User: The target is the bacterial ribonuclease VapC: MAVSVFLDTSVLLAGLVDFGPRSAPAQSLLHAVAEKRVRDATTAWHCCLEFFSVATRLPPEYRVSPSDAAVLLREEVFSRMAVHDLPATDRMAMLQAAARDGIAGGRIYDAHIAEVARAADANVVVTDNRRHFLSALRHGMRVETPDEFVAGLRNKRS

The starting design is an 88-residue minibinder: SRFEELLEIFEELLRKNGVNELTSERNKSFIADLLRKYERIKERGEEFSFRLLEILLKRFFRGTLGKSLSEVFSEEDVKEIYDFLKKN

A model of the two together, with the target as the first chain:
Amino acid sequence: MAVSVFLDTSVLLAGLVDFGPRSAPAQSLLHAVAEKRVRDATTAWHCCLEFFSVATRLPPEYRVSPSDAAVLLREEVFSRMAVHDLPATDRMAMLQAAARDGIAGGRIYDAHIAEVARAADANVVVTDNRRHFLSALRHGMRVETPDEFVAGLRNKRS
Amino acid sequence: SRFEELLEIFEELLRKNGVNELTSERNKSFIADLLRKYERIKERGEEFSFRLLEILLKRFFRGTLGKSLSEVFSEEDVKEIYDFLKKN
Repeated sequence: MAVSVFLDTSVLLAGLVDFGPRSAPAQSLLHAVAEKRVRDATTAWHCCLEFFSVATRLPPEYRVSPSDAAVLLREEVFSRMAVHDLPATDRMAMLQAAARDGIAGGRIYDAHIAEVARAADANVVVTDNRRHFLSALRHGMRVETPDEFVAGLRNKRS
Repeated sequence: SRFEELLEIFEELLRKNGVNELTSERNKSFIADLLRKYERIKERGEEFSFRLLEILLKRFFRGTLGKSLSEVFSEEDVKEIYDFLKKN
């Protein structure tokens, strides 16, 4: 029953901001978290920072004020999920593995988020960016889109 | 109570707009959660903005109905909810 689910930045964005029909699966997932149908949801502190950065700079139609972004993070994320950092003992090892894999530029932040999920013992990473989490697969985590994860909830319903 | 009054307003607005897909339990959960957010924000001396209400409604309707807010409620409908929240 207790599946540990890690939600990345893409899920926080689509789950907290309505970008249209493509947001529907992420919205359903966050609704399930709020209703306690998903009881072990987790994310990274870095994902919260990325949410704040992106959401406050969206085009006016979607833009979230800094005060509203902070409220959303408090009320929808911190109050309902475990928010993790990368443990200090994993930091240099993560950078060394990234170097060996030729990771550069902004891809380091994806590697960081994947390592937080691994260190938190997540069973599944939910993301719209599956290819960013290939390392999660190698460590035995499943990688699913919000649509795939929500479909699984319907099949296992109470 | 504020909960019962707001729930009645919300469910009447859903009926007026032809929305039948939502269970009473789903509506109650959303409205209870909305009021708790409003109260916590007010307790902290913060402003509950109209835009925040729109964001919460957009999320609810997208996640439960697959619809945009404007497909479900008019601006006047949203303002009715907002005015109720701000009344006290």

How does it sit?

Expert: All structures and binding effects here are predictions, not measurements. The binder docks through helices 2 and 3. On helix 2, Arg26, Asp33, Lys37 and Arg40 form salt bridges with target Glu35, Arg80, Glu76 and Glu75, respectively. On helix 3, Leu52 and Ile55 cover target Leu72, while Arg62 lies along the target's Asp18 to Gln27 stretch. Each trial alters the parent, the best design so far.

User: What do S29K, S49W, L56I and R59H do?

Expert: The modelled interface deteriorates sharply, and no reliable pose emerges. In the parent, Ser49 hydrogen-bonds to target Asp68 and Arg59 pairs with target Glu76, while Ser29 and Leu56 only graze the target. Losing those polar links may contribute.

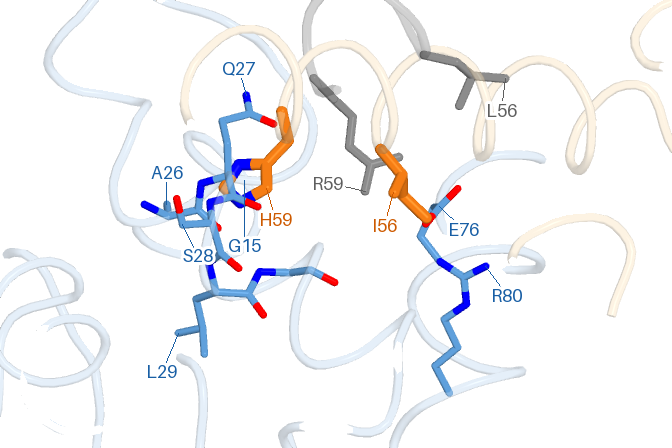
R59H and L56I overlaid on the parent's pose near target Gln27, Glu76 and Arg80, with old side chains gray, new ones orange and target residues blue. These views use one predicted model apiece and draw its polar contacts as dashes; the text counts only contacts that most of the models share.

User: And R51L, L52A and R62Y?

Expert: This variant is predicted to bind far more weakly, with no dependable placement. Alanine offers less cover for target Leu72 than Leu52 does, and tyrosine cannot keep Arg62's salt bridge to target Asp18. Position 51 also loses the side chain that hydrogen-bonds to the target backbone.

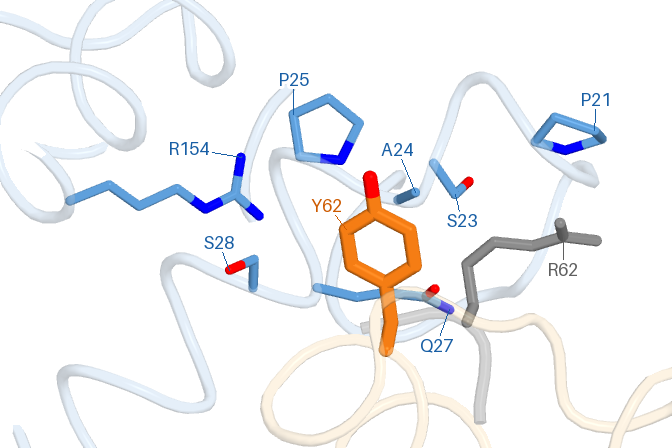
R62Y near target Pro21, Ala24 and Gln27.

User: What about R26K with K58Y?

Expert: A weaker binder is expected. Lys26 keeps the bridge to target Glu35, and Tyr58 gains a hydrogen bond and packing with target Asp18. However, Ile55 leaves target Val64 and Arg59 loses its bond to target Gly15, which may outweigh those gains.

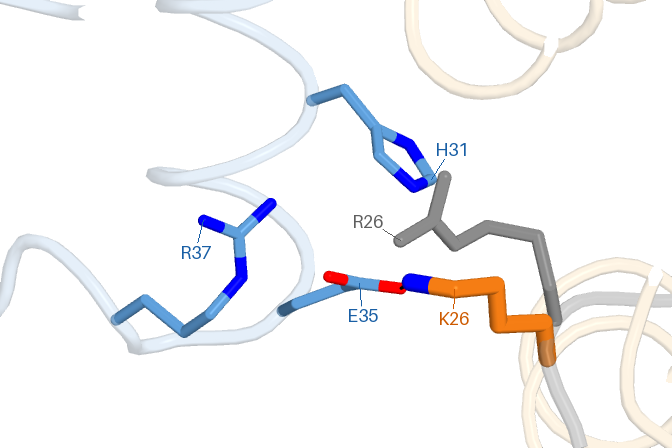
R26K near target His31, Glu35 and Arg37.

User: How do R26Q, K37E, R44D and R62F fare?

Expert: Predicted binding is much weaker, and the pose is uncertain. The charges that pair with target Glu35, Glu76 and Asp18 all go, and Glu37 would face acidic target residues. Any benefit from placing Asp44 near target Arg74 is hidden.

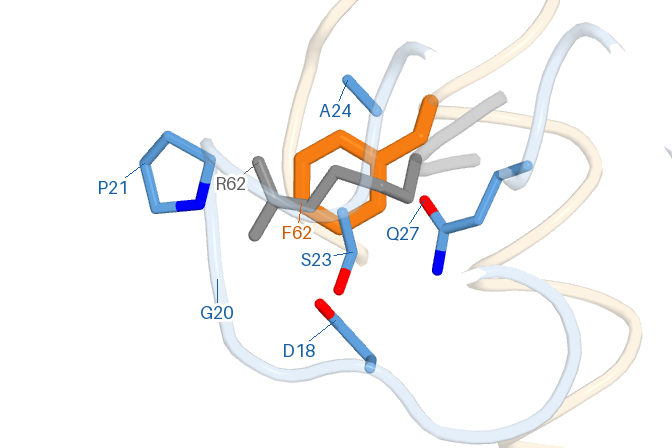
R62F near target Asp18, Pro21 and Gln27.

User: What happens with R26L, E46W, R51S and K58R?

Expert: The modelled interface deteriorates. Trp46 packs against target Ala70 and Val71, Ser51 bonds to target Asp68 instead of backbone, and Arg58 reaches the backbone of target Val17. These gains apparently fail to offset the losses, including salt bridges from positions 26 and 46 to target Glu35 and Arg74.

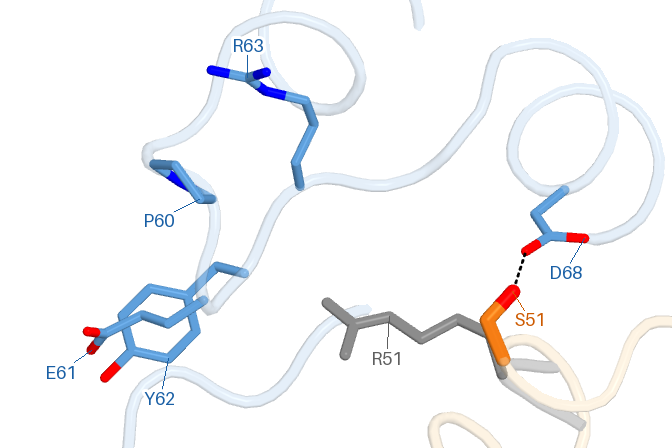
R51S near target Glu61, Arg63 and Asp68.

User: And S29R, R51F, R59Q and G63A?

Expert: This design is predicted to bind more tightly and becomes the parent. Arg29 forms a salt bridge with target Glu35, which serine only brushes. Phe51 trades backbone hydrogen bonds for packing on target Arg63 and Val64. Gln59 gives up the bridge to target Glu76, but escapes the like charge of target Arg80 and bonds to the backbone of target Leu16. Ala63 rests on target Gln27 and His31, replacing a backbone bond to target Ser28. Added nonpolar contact plausibly helps, though no substitution can be credited alone.

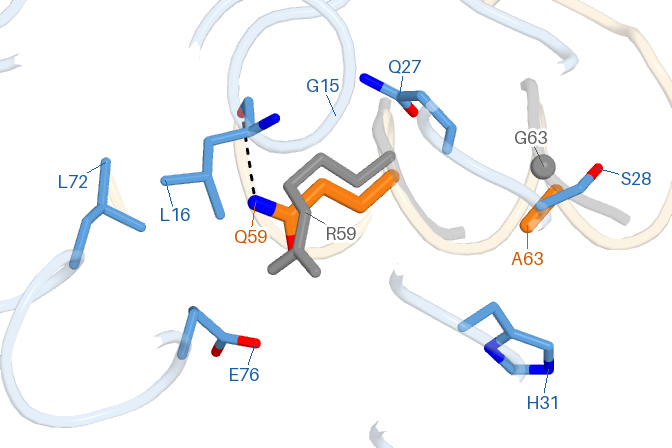
R59Q and G63A near target Leu16, Gln27, His31 and Glu76.

User: What do R40W, R44E and E46R do?

Expert: The modelled interface deteriorates badly, leaving no trustworthy pose. Glu44 might suit target Arg74, but Arg46 turns a salt bridge with that residue into likely repulsion. Trp40 also forfeits the bridge to target Glu75.

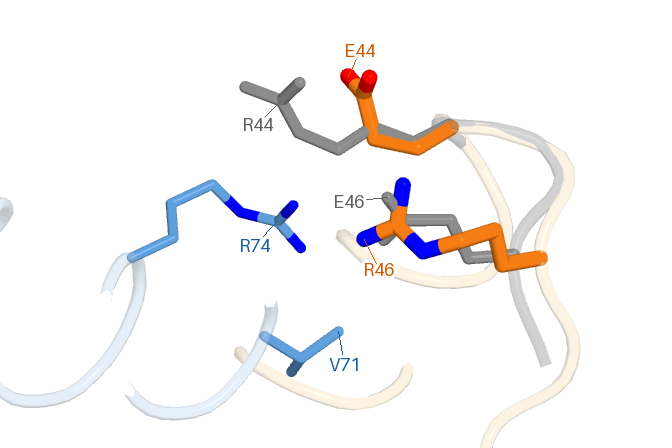
E46R and R44E overlaid on the parent's pose near target Val71 and Arg74.

User: How about D33W, I41W and L52H?

Expert: Expect a far weaker binder, with no settled pose. Asp33's pairing with target Arg80 goes. Tryptophan may crowd target Val71, where Ile41 fits, and polar histidine probably suits target Leu72 less than leucine does.

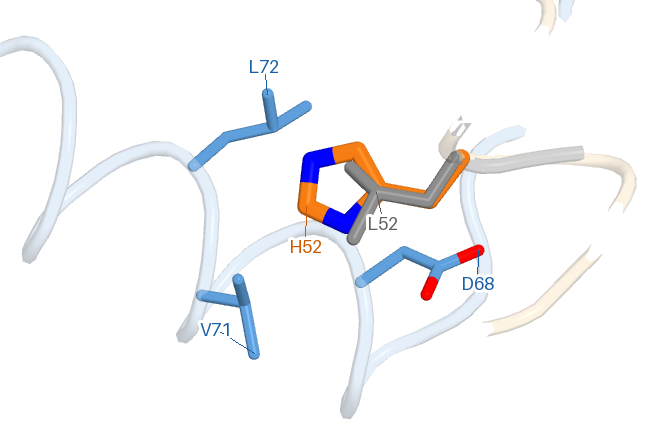
L52H overlaid on the parent's pose near target Asp68, Val71 and Leu72.

User: And D33V with I41Y?

Expert: Predicted binding again weakens greatly, without a reliable pose. Like the previous trial, this removes the acid facing target Arg80 and puts a large ring by target Val71. Either could be responsible.

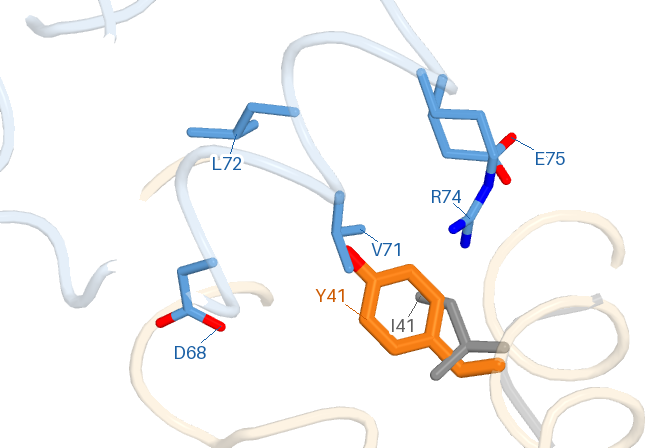
I41Y overlaid on the parent's pose near target Val71, Arg74 and Glu75.

User: What comes of L56F, Q59N and R62Y?

Expert: The variant is predicted to bind more weakly. Phe56 packs against target Leu72 and Glu76, which leucine hardly reaches. Asn59 bonds to target Gly15 and Gln27 instead of Leu16. Tyr62 loses the salt bridge to target Asp18 and packing on target Pro21 and Ala24, a plausible cost.

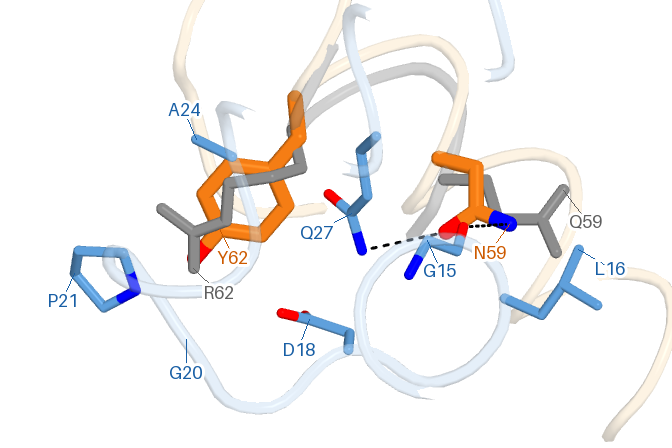
R62Y and Q59N near target Gly15, Asp18, Pro21 and Gln27.

User: What about K37Q and Q59S?

Expert: The modelled interface deteriorates markedly. Gln37 still touches target Glu75, but makes a neutral hydrogen bond to target Glu76 in place of a salt bridge. The shorter Ser59 leaves target Leu16 for Gln27. With Arg59 already replaced, Lys37 may be especially valuable as the remaining charged partner of target Glu76.

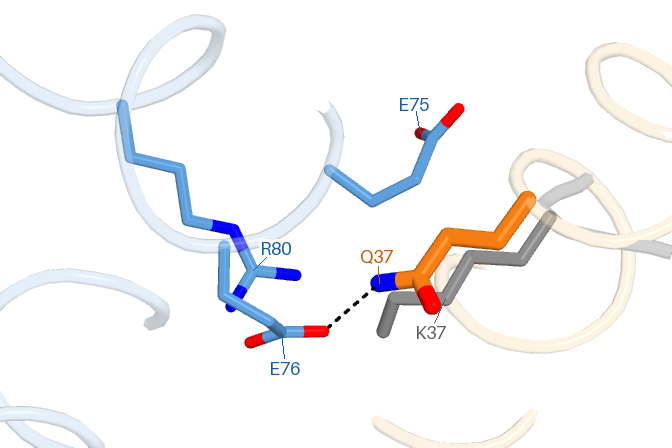
K37Q near target Glu75, Glu76 and Arg80.

User: How do S49Q, F51A, L52I and K58R fare?

Expert: A much weaker binder is expected, and its placement is unresolved. Ala51 removes the ring lying on target Arg63 and Val64, while Ile52 changes the shape meeting target Leu72. Longer side chains at 49 and 58 may also disturb contacts with target Asp68 and Asp18.

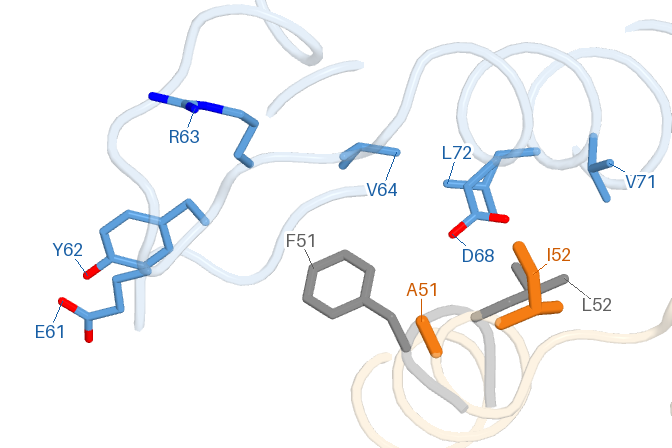
L52I and F51A near target Arg63, Val64 and Leu72.

User: And R26Q, E46P and K79E?

Expert: Predicted binding falls steeply, with no convincing pose. Gln26 cannot form a salt bridge with target Glu35, and position 79 has no steady contact to lose. Pro46 removes the bridge to target Arg74 and may distort the binder's loop.

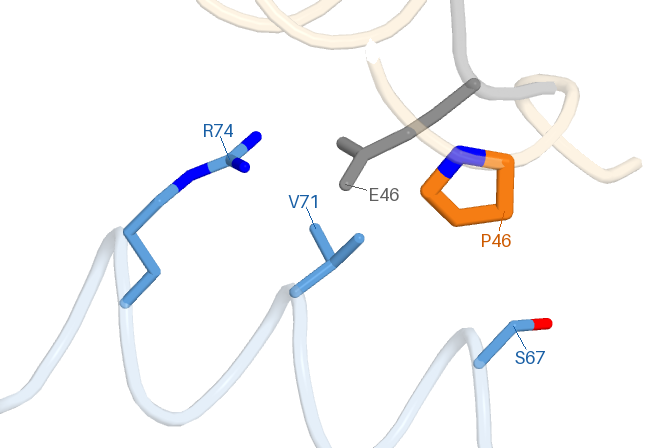
E46P near target Ser67, Val71 and Arg74.

User: What do L56F, S70D and K79E do?

Expert: The modelled interface improves, making this the parent. Phe56 again fills in against target Leu72 and Glu76, and Leu52 gains contact with target Val71, although Gln59 stops packing on target Leu16. Positions 70 and 79 make no steady contact before or after. The ring is the likeliest contributor, suggesting that its earlier companions, Q59N and R62Y, carry that trial's cost.

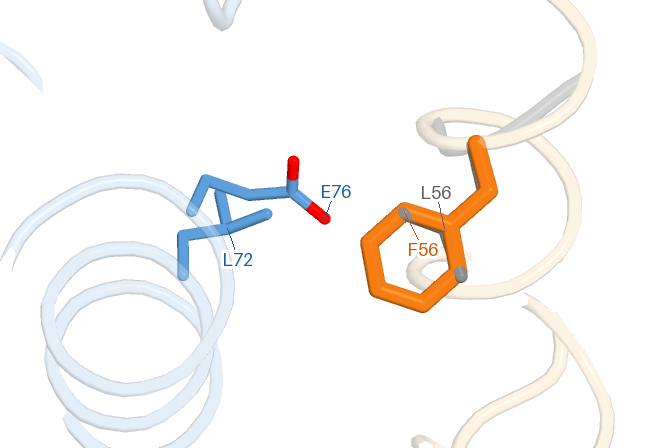
L56F near target Leu72 and Glu76.

User: What about R26Q with S68G?

Expert: The design is expected to be a stronger binder and is carried forward. In this parent, Arg26 only skims target His31 and Glu35, and Gln26 makes no steady contact. Position 68 grazes target Asp18 either way, so the contacts do not explain the gain. Since R26Q and K79E are both tolerated here, E46P becomes the main suspect in their shared trial.

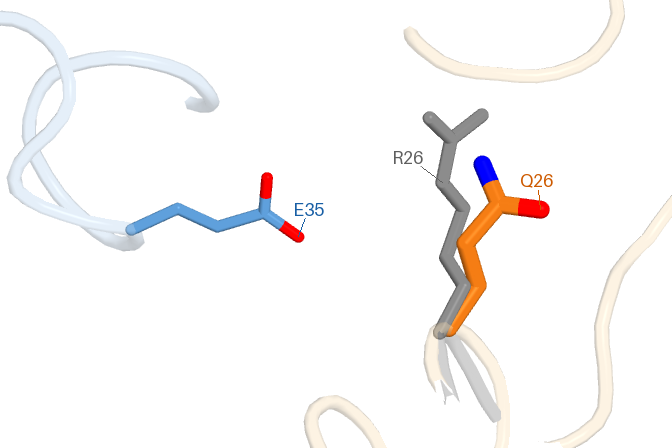
R26Q near target Glu35.

User: Which design is best overall?

Expert: This one, which combines R26Q, S29R, R51F, L56F, R59Q, G63A, S68G, S70D and K79E: SRFEELLEIFEELLRKNGVNELTSEQNKRFIADLLRKYERIKERGEEFSFFLLEIFLKQFFRATLGKGLDEVFSEEDVEEIYDFLKKN

It is predicted to bind far more tightly than the start, with a confidently modelled interface.

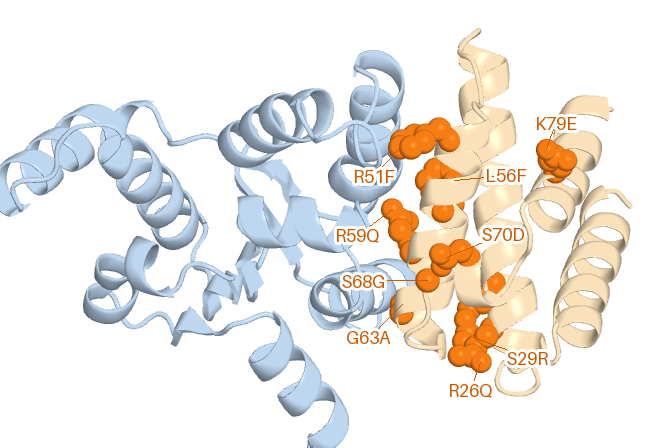
The final complex, with the target pale blue, the binder pale orange and side chains that differ from the start as orange spheres.

User: What does this target want from a binder?

Expert: The predictions favor a nonpolar core on target Val64, Val71 and Leu72, supplied by binder Ile41, Phe51, Leu52, Ile55 and Phe56. Binder Phe60, Ala63 and Thr64 cover target His31.

Around these, they favor matched charges: binder Arg29, Lys37, Arg40 and Arg62 facing target Glu35, Glu76, Glu75 and Asp18, and binder Asp33 and Glu46 facing target Arg80 and Arg74. Binder Ser49 and Gln59 add hydrogen bonds to target Asp68 and the Leu16 backbone, while position 26 needs no charge in this setting.

They disfavor aromatics at binder positions 41 and 62, replacing Leu52, shortening Gln59, and losing the charges at 33, 37, 40 or 46. Each of these warnings is an inference from substitutions made in combination.